# Nanobody design against ribosomal protein uL18

The target is large ribosomal subunit protein uL18 from Candidatus Berkelbacteria, possibly a single domain of it.

Target sequence: MTALERRMRIKTKLRHTVVGDAKRPRLTVFRSLNQVYAQLIDDATGKTLVAANSLKSSGSLSLKAKAVGTEIAKLAKDAKISTAVFDRAGFAYSGAVKALCEAAREAGLKI

Starting nanobody, numbered sequentially along the chain: EVQLVESGGGVVQPGGSLRLSCVASRITISNNWMAWYRQTPGNQRDWLATILTDGSTDYADSVKGRFTVSRDNAKNTVYLQMNSLRPEDTALYYCRDLTGNYWGQGTLVTVSS

Here is the predicted structure of the unmutated complex.
């Protein structure tokens, strides 16, 4: 392994600063170019508790983000999850990520 | 500690094909959302493809129709089949666990004549 490959391996290894559990799971949001994804994760077990995405939705990314945020909050409520901790693993809190989180809060998820 | 190890990179001529592998340890990939990214020098990592737990996939416009993400749950491995490769596909390719937020170390793909 070259020095560059070693340096890149260390650099690419993510370090969590946010940890969720079953009572207050970690809300992670991912976006592609045209899609938005959200999961509530129990890091103690590594299990995804609930998840939502925009793969079957239409409209702008912002509208998709709001719909996914509302949906993840409803799924959380059905699963008796009222709070979450947002995973900010180096990502800016803006755009679709912000829209999703705000919609989830509006729908009753305490983030 | 979760580890994602990419392999299958190499040098290939334009129009050629490669299949990348990402072997995971300490997670069960069928329970996680998995993705492929690539990075050129001086640039941010670009998302390429995602495979969800139910098998649904999503692709960046730049690779749609040429790249296919898949998985083999028995081998705990995610694949990226890359066809019709172009010089602009030259990059370091990364596997990412979107659920656990872990990255692999990358495998280098060079497309040149």
């Amino acid at each position: 392994m070259t020095a560059l490959e070693r340096r890149m391996r260390i650099k690419t290894k993510l370090r969590h600063t946010v940890v969720g559990d079953a009572k207050r799971p970690r809300l992670t949001v991912f976006r592609s170019l045209n899609q938005v994804y959200a999961q509530l994760i129990d890091d103690a077990t590594g299990k995804t508790l609930v998840a939502a995405n925009s793969l079957k939705s239409s409209g702008s990314l912002s509208l998709k983000a709001k719909a996914v945020g509302t949906e993840i909050a409803k799924l959380a409520k059905d699963a008796k999850i009222s709070t979450a901790v947002f995973d900010r693993a180096g990502f800016a809190y803006s755009g679709a990520v912000k829209a999703l989180c705000e919609a989830a809060r509006e729908a009753g998820l305490k983030i | 500690e979760v580890q994602l190890v990419e392999s299958g990179g190499g040098v290939v001529q334009p129009g050629g094909s490669l299949r990348l592998s990402c072997v995971a340890s300490r997670i069960t990939i069928s329970n996680n959302w998995m993705a492929w990214y690539r990075q050129t020098p001086g640039n941010q990592r670009d998302w390429l493809a995602t495979i969800l737990t139910d098998g649904s996939t999503d692709y960046a416009d730049s690779v749609k129709g040429r790249f296919t993400v898949s998985r083999d749950n028995a081998k705990n491995t995610v694949y990226l089949q890359m066809n019709s490769l172009r010089p602009e596909d030259t990059a370091l390719y990364y596997c990412r666990d979107l659920t656990g937020n872990y990255w692999g170390q990358g495998t280098l793909v060079t497309v040149s004549s």

Every structure and binding outcome described here is a computational prediction, not a measurement.

## 1. p.Leu52Lys

What happens when lysine replaces the binder's Leu52 in CDR2?

The change is predicted to impair binding severely. Leu52 rests against the target's Tyr37, Asn53 and Leu55, whereas the lysine variant cannot be placed reliably on the target. A charged side chain probably suits this partly hydrophobic patch poorly. The starting design remains the running best.

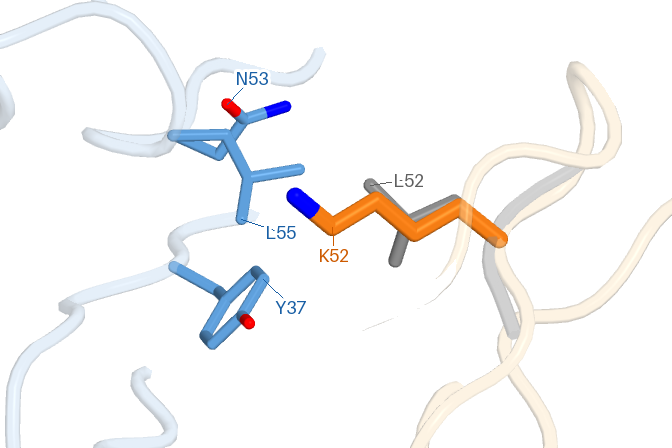
The p.Leu52Lys variant laid onto the earlier pose beside Tyr37, Asn53 and Leu55, with the old side chain gray, the new one orange and target residues blue. Only one of the repeated predictions is pictured each time, with dashes for its possible hydrogen bonds; only those that persist from model to model count as bonds in the text.

## 2. p.Thr99Ile

How does the binder fare with isoleucine for Thr99 in CDR3?

The result is a large predicted loss. Thr99 hydrogen-bonds to the target's Gln39, lies against Gln39 and Ile41, and bonds through its backbone to the target's Arg26. With isoleucine, no dependable binding arrangement emerges. Isoleucine keeps threonine's branched shape but lacks its hydroxyl, which suggests that polarity matters here. Thr99 stays.

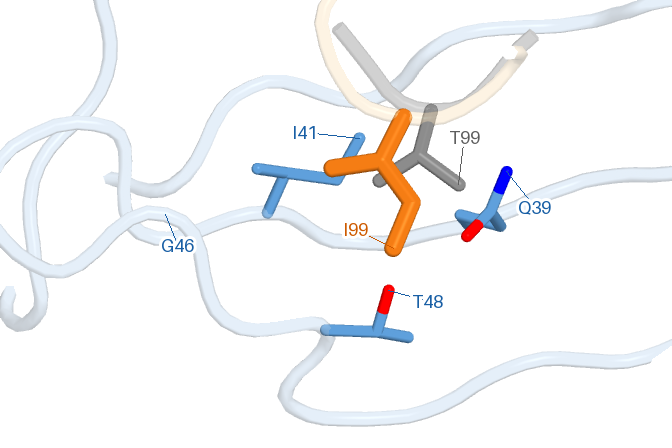
The p.Thr99Ile change with target residues Gln39, Ile41, Gly46 and Thr48.

## 3. p.Ser56Val

What does exchanging the binder's CDR2 Ser56 for valine do?

Predicted binding is essentially unchanged. Serine only grazes the target's Leu55, and so does valine. The position seems too peripheral for the added hydrophobic surface to count, and the running best keeps serine.

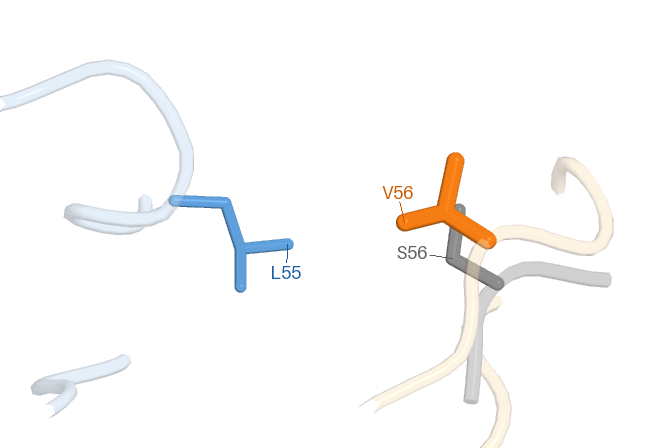
The p.Ser56Val change beside the target's Leu55.

## 4. p.Leu98Asn

What follows when Leu98 in the binder's CDR3 becomes asparagine?

This variant is predicted to impair binding. Leu98 sits against the aromatic ring of the target's Phe30, while the asparagine variant has no trustworthy modelled position on the target. The side chains are similar in size, so the likely cause is a polar amide standing in for a hydrophobic partner. Leucine is retained.

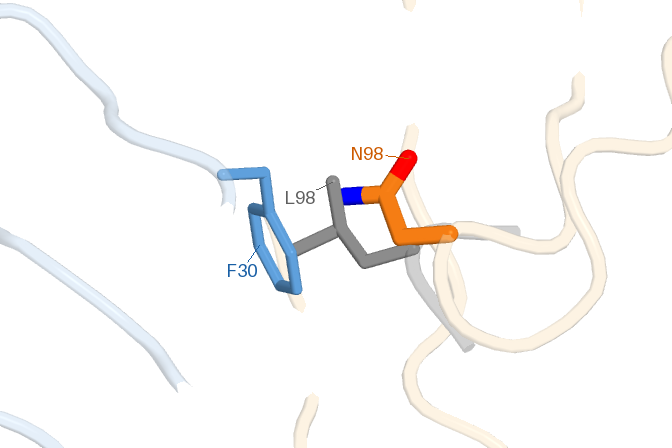
The p.Leu98Asn change beside the target's Phe30.

## 5. p.Asn101His

What is the effect of histidine in place of the binder's CDR3 Asn101?

It brings a predicted gain. Asparagine merely brushes the target's Leu14, His16 and Ala89. Histidine hydrogen-bonds to the target's Asp87 and settles against both Asp87 and Ala89. Its ring plausibly supplies a well-placed donor for the carboxylate together with a flat surface for packing. This variant becomes the running best.

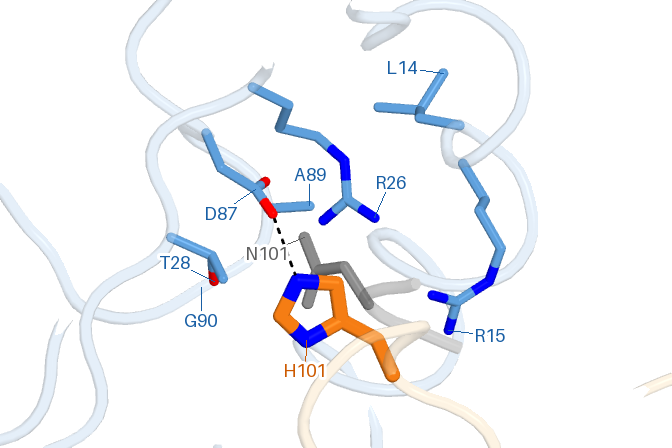
The p.Asn101His change among target residues including Leu14, Arg26, Asp87 and Ala89.

## 6. p.Thr99Ser

How does serine compare with threonine at the binder's CDR3 position 99?

Serine is predicted to impair binding. It keeps the backbone bond to the target's Arg26 and the contact with Ile41, but no longer engages Gln39. The binder also moves. Its His101 gives up the target's Asp87 and Ala89 for a bond to His16, while its Leu52 and Asp61 meet the target's Leu55 and Leu33, respectively.

A hydroxyl alone is evidently not enough, and threonine's methyl may help aim it at Gln39. The change is dropped.

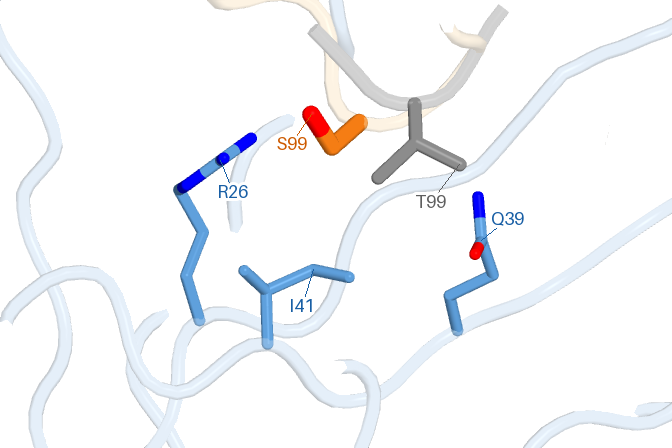
The p.Thr99Ser change with target residues Arg26, Gln39 and Ile41.

## 7. p.Thr99Asn

And how does asparagine compare with threonine at the same binder position?

Here the prediction is a large gain. Asn99 preserves the backbone bond to the target's Arg26, the hydrogen bond to Gln39 and the contact with Ile41. It packs less against Gln39 but adds a hydrogen bond to the target's Thr48. Elsewhere, the binder's Trp47 picks up the target's Leu33.

An amide can both donate and accept, and it reaches farther than a hydroxyl. Together with the isoleucine and serine results, this suggests a site that rewards precisely placed polar groups. Asn99 joins His101 in the running best.

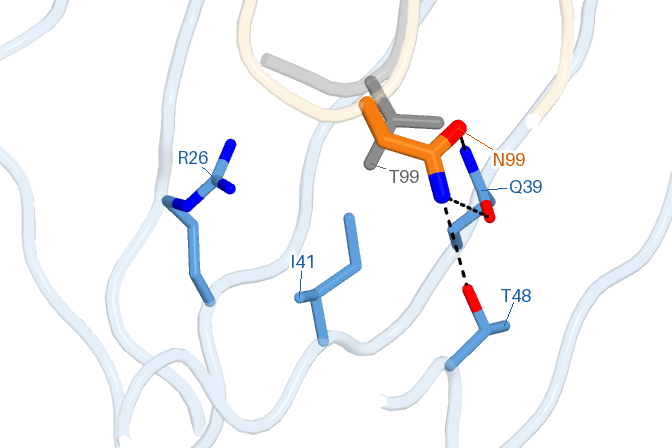
The p.Thr99Asn change with target residues Arg26, Gln39, Ile41 and Thr48.

## 8. p.Tyr102Phe

What comes of turning the binder's CDR3 Tyr102 into phenylalanine?

Binding is predicted to stay about the same. Tyrosine lies against the target's Arg15, whereas phenylalanine makes only glancing contact with Thr12. Neither the hydroxyl nor the Arg15 contact appears to contribute much. Tyr102 is kept.

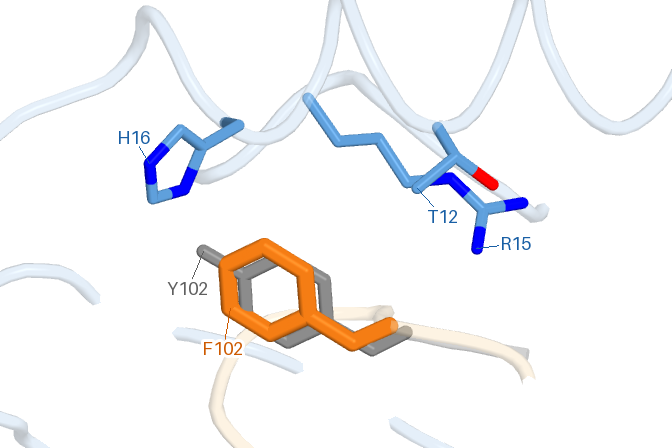
The p.Tyr102Phe change near target residues Thr12, Arg15 and His16.

## 9. p.Gly100Ala

What happens if Gly100 in the binder's CDR3 becomes alanine?

There is no appreciable predicted difference. In the running best, glycine has no persistent partner on the target, and alanine only skims the target's Arg15, His16 and Arg26. There seems to be room for a methyl group but little for it to do. Glycine stays.

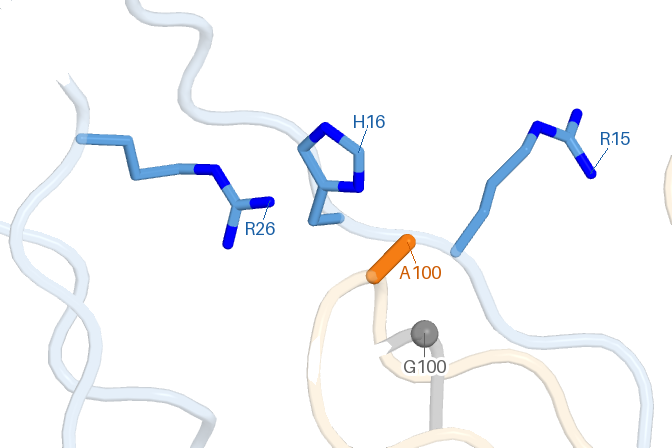
The p.Gly100Ala change near target residues Arg15, His16 and Arg26.

## 10. p.Arg96Thr

How does the design respond to threonine for the binder's Arg96, at the start of CDR3?

A large loss is predicted. Arginine makes only faint contact with the target's Ala89, and threonine makes no lasting contact at all. So small a difference does not explain the result. Arg96 may support the shape of the loop, and it remains in the running best.

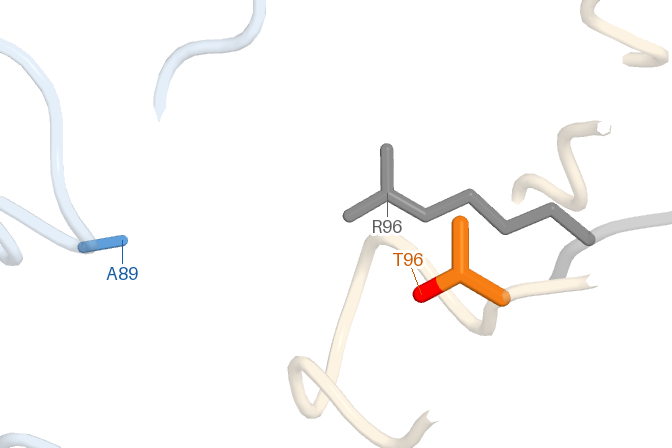
The p.Arg96Thr change near the target's Ala89.

## 11. p.Asp58Val

What does valine do in place of the binder's CDR2 Asp58?

It is predicted to impair binding greatly. Aspartate hydrogen-bonds to the target's Ser32 and Tyr37 and touches Leu55. Valine lies against Tyr37 and Leu55, but its side chain cannot form those bonds. The binder's Trp33 also loses the target's Ala51, and its Trp47 loses Leu33, although its Tyr102 gains a bond to the target's His16.

The hydroxyls of Ser32 and Tyr37 probably need an acceptor, for which hydrophobic contact is no substitute. Asp58 is retained.

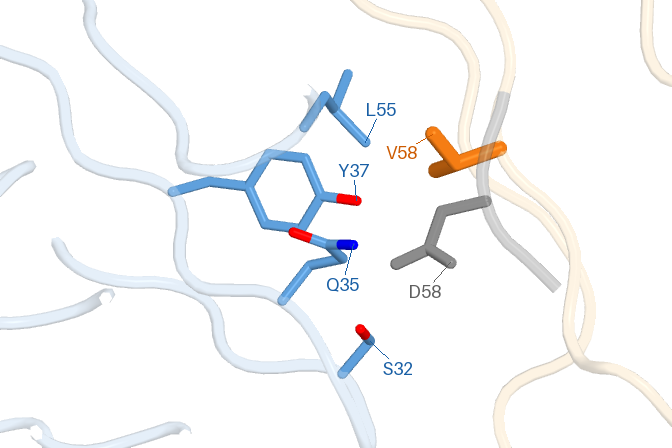
The p.Asp58Val change with target residues Ser32, Gln35, Tyr37 and Leu55.

## 12. p.Gly100Pro

What is the outcome with proline at the binder's CDR3 Gly100?

The variant shows a large predicted loss. Proline reaches the target's Ile41, where glycine has no regular partner. The binder's Thr50 gains contact with the target's Tyr37, and its Leu98 gains a backbone bond to Gln39. Meanwhile its Trp33 and Trp47 lose the target's Ala38 and Leu33, respectively.

These exchanges do not clearly account for the loss. Since alanine is tolerated, proline's rigid backbone, which also lacks an amide hydrogen, may distort the loop beside Asn99 and His101. The running best keeps glycine.

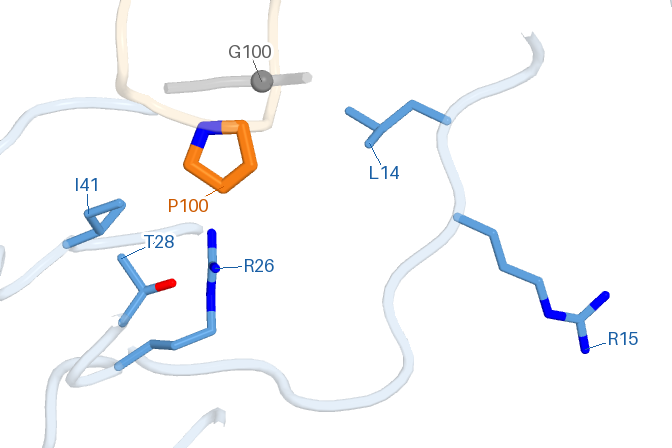
The p.Gly100Pro change among target residues including Arg15, Arg26 and Ile41.

## 13. p.Thr50Leu

What results from putting leucine at the binder's CDR2 Thr50?

The change is predicted to improve binding. Threonine contacts the target's Phe30, while leucine spans both Phe30 and Tyr37. The binder repositions, so that its Trp33, Trp47 and Asp58 let go of the target's Ala51, Leu33 and Leu55, respectively.

A longer, nonpolar side chain likely fills the space by the aromatic rings well enough to outweigh those contacts. Leu50 is carried forward with Asn99 and His101.

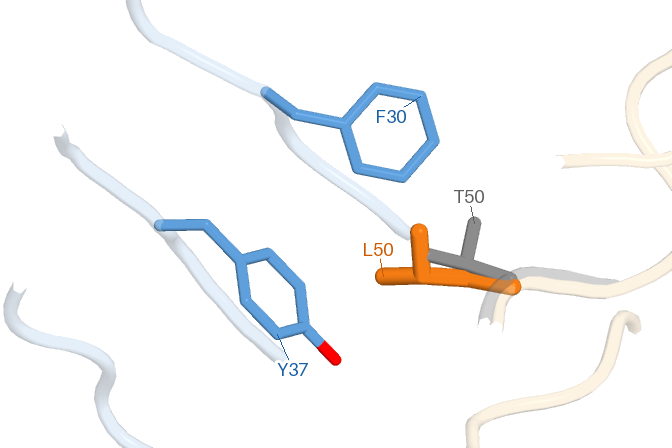
The p.Thr50Leu change with the target's Phe30 and Tyr37, the old binder laid onto the new pose.

## 14. p.His101Trp

How does tryptophan perform in place of the binder's CDR3 His101?

The exchange gives a predicted loss. Tryptophan still hydrogen-bonds to the target's Asp87, but it leans on Arg15 and Phe91 instead of Ala89, and the binder sits differently. The bond to Asp87 is apparently not sufficient, and the larger ring may not fit histidine's niche. His101 stays.

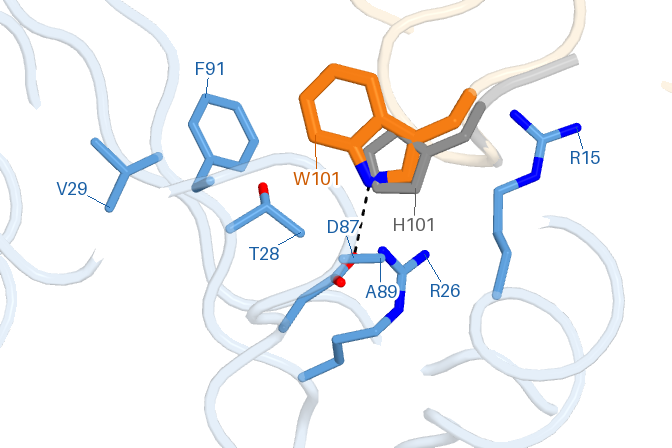
The p.His101Trp change among target residues including Arg15, Asp87, Ala89 and Phe91.

## 15. p.His101Asp

What about aspartate for the binder's His101?

Aspartate is predicted to impair binding. Histidine's bond to the target's Asp87 and its contact with Ala89 disappear, the binder shifts, and the new side chain only brushes the target's Lys13. A carboxylate normally cannot donate a hydrogen bond and would be expected to repel Asp87. The running best keeps histidine.

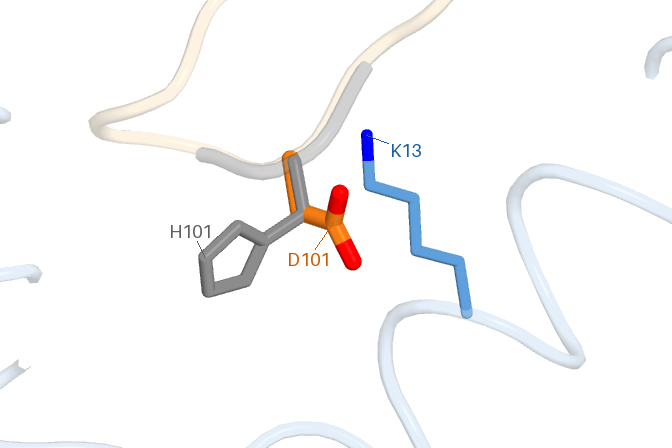
The p.His101Asp change near the target's Lys13, the old binder laid onto the new pose.

## 16. p.Arg26Gln

What happens when the binder's own Arg26, in CDR1, becomes glutamine?

Predicted binding holds level. Neither side chain makes sustained contact with the target, so the charge at this position seems to matter little. The change is not adopted.

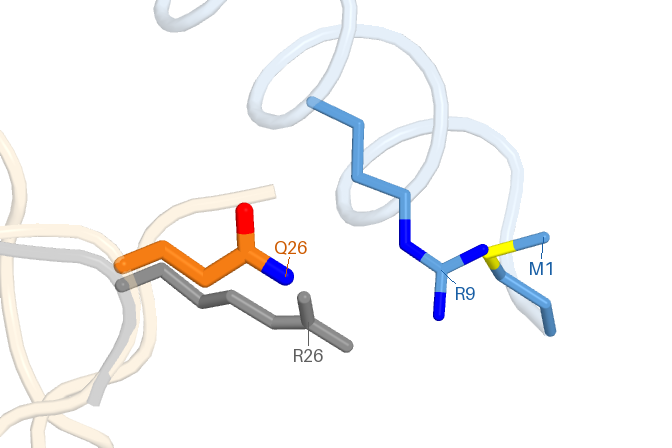
The binder's p.Arg26Gln change with target residues Met1 and Arg9.

## 17. p.Leu98Trp

What is the effect of tryptophan at the binder's CDR3 Leu98?

It produces a large predicted loss. Tryptophan keeps leucine's contact with the target's Phe30 and extends to Ala89. The binder moves, its Asp61 meets the target's Leu33, and its His101 loses both the bond to Asp87 and the contact with Ala89.

The bulky ring probably crowds His101 out. With the asparagine result, this suggests that position 98 needs a side chain that is both hydrophobic and moderate in size. Leu98 is retained.

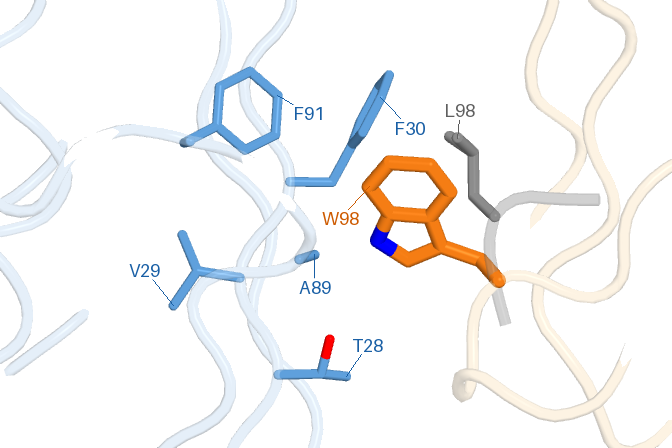
The p.Leu98Trp change among target residues including Phe30, Ala89 and Phe91.

## What the predictions favor

The best design overall is variant 13, p.Thr50Leu/p.Thr99Asn/p.Asn101His. It shows a large predicted gain over the start, and its interface is modelled with confidence.

Final sequence: EVQLVESGGGVVQPGGSLRLSCVASRITISNNWMAWYRQTPGNQRDWLALILTDGSTDYADSVKGRFTVSRDNAKNTVYLQMNSLRPEDTALYYCRDLNGHYWGQGTLVTVSS

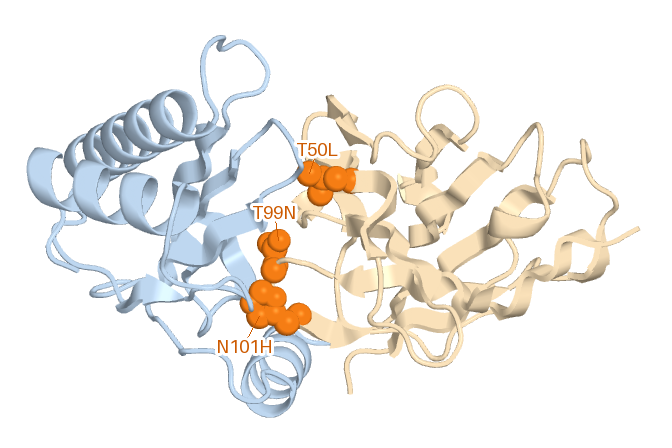
The whole final complex, with the target pale blue, the binder pale orange and the side chains that differ from the start as orange spheres.

The predictions favor hydrophobic cover for the target's Phe30 and Tyr37. The binder's Leu98 meets Phe30, Leu52 meets Tyr37, and Leu50 bridges the two. Its Trp33 lies over the target's Tyr37, Ala38 and Gln39, and its Trp47 over Phe30 and Ser32, though neither tryptophan is tested by a change.

Around that core, they favor well-placed hydrogen bonds. The binder's Asp58 accepts from the target's Ser32 and Tyr37. Its Asn99 offers an amide to the target's Gln39 and Thr48 and a backbone bond to Arg26. Its His101 presents a compact ring that bonds to the target's Asp87 beside Ala89.

On the binder, the predictions argue against lysine at 52, a polar or oversized residue at 98, valine at 58, isoleucine or serine at 99, proline at 100, and tryptophan or aspartate at 101. They also favor keeping Arg96, despite its minimal contact. Binder positions 26, 56 and 102 tolerate the changes tried, as position 100 does alanine, but none of these offers a predicted gain.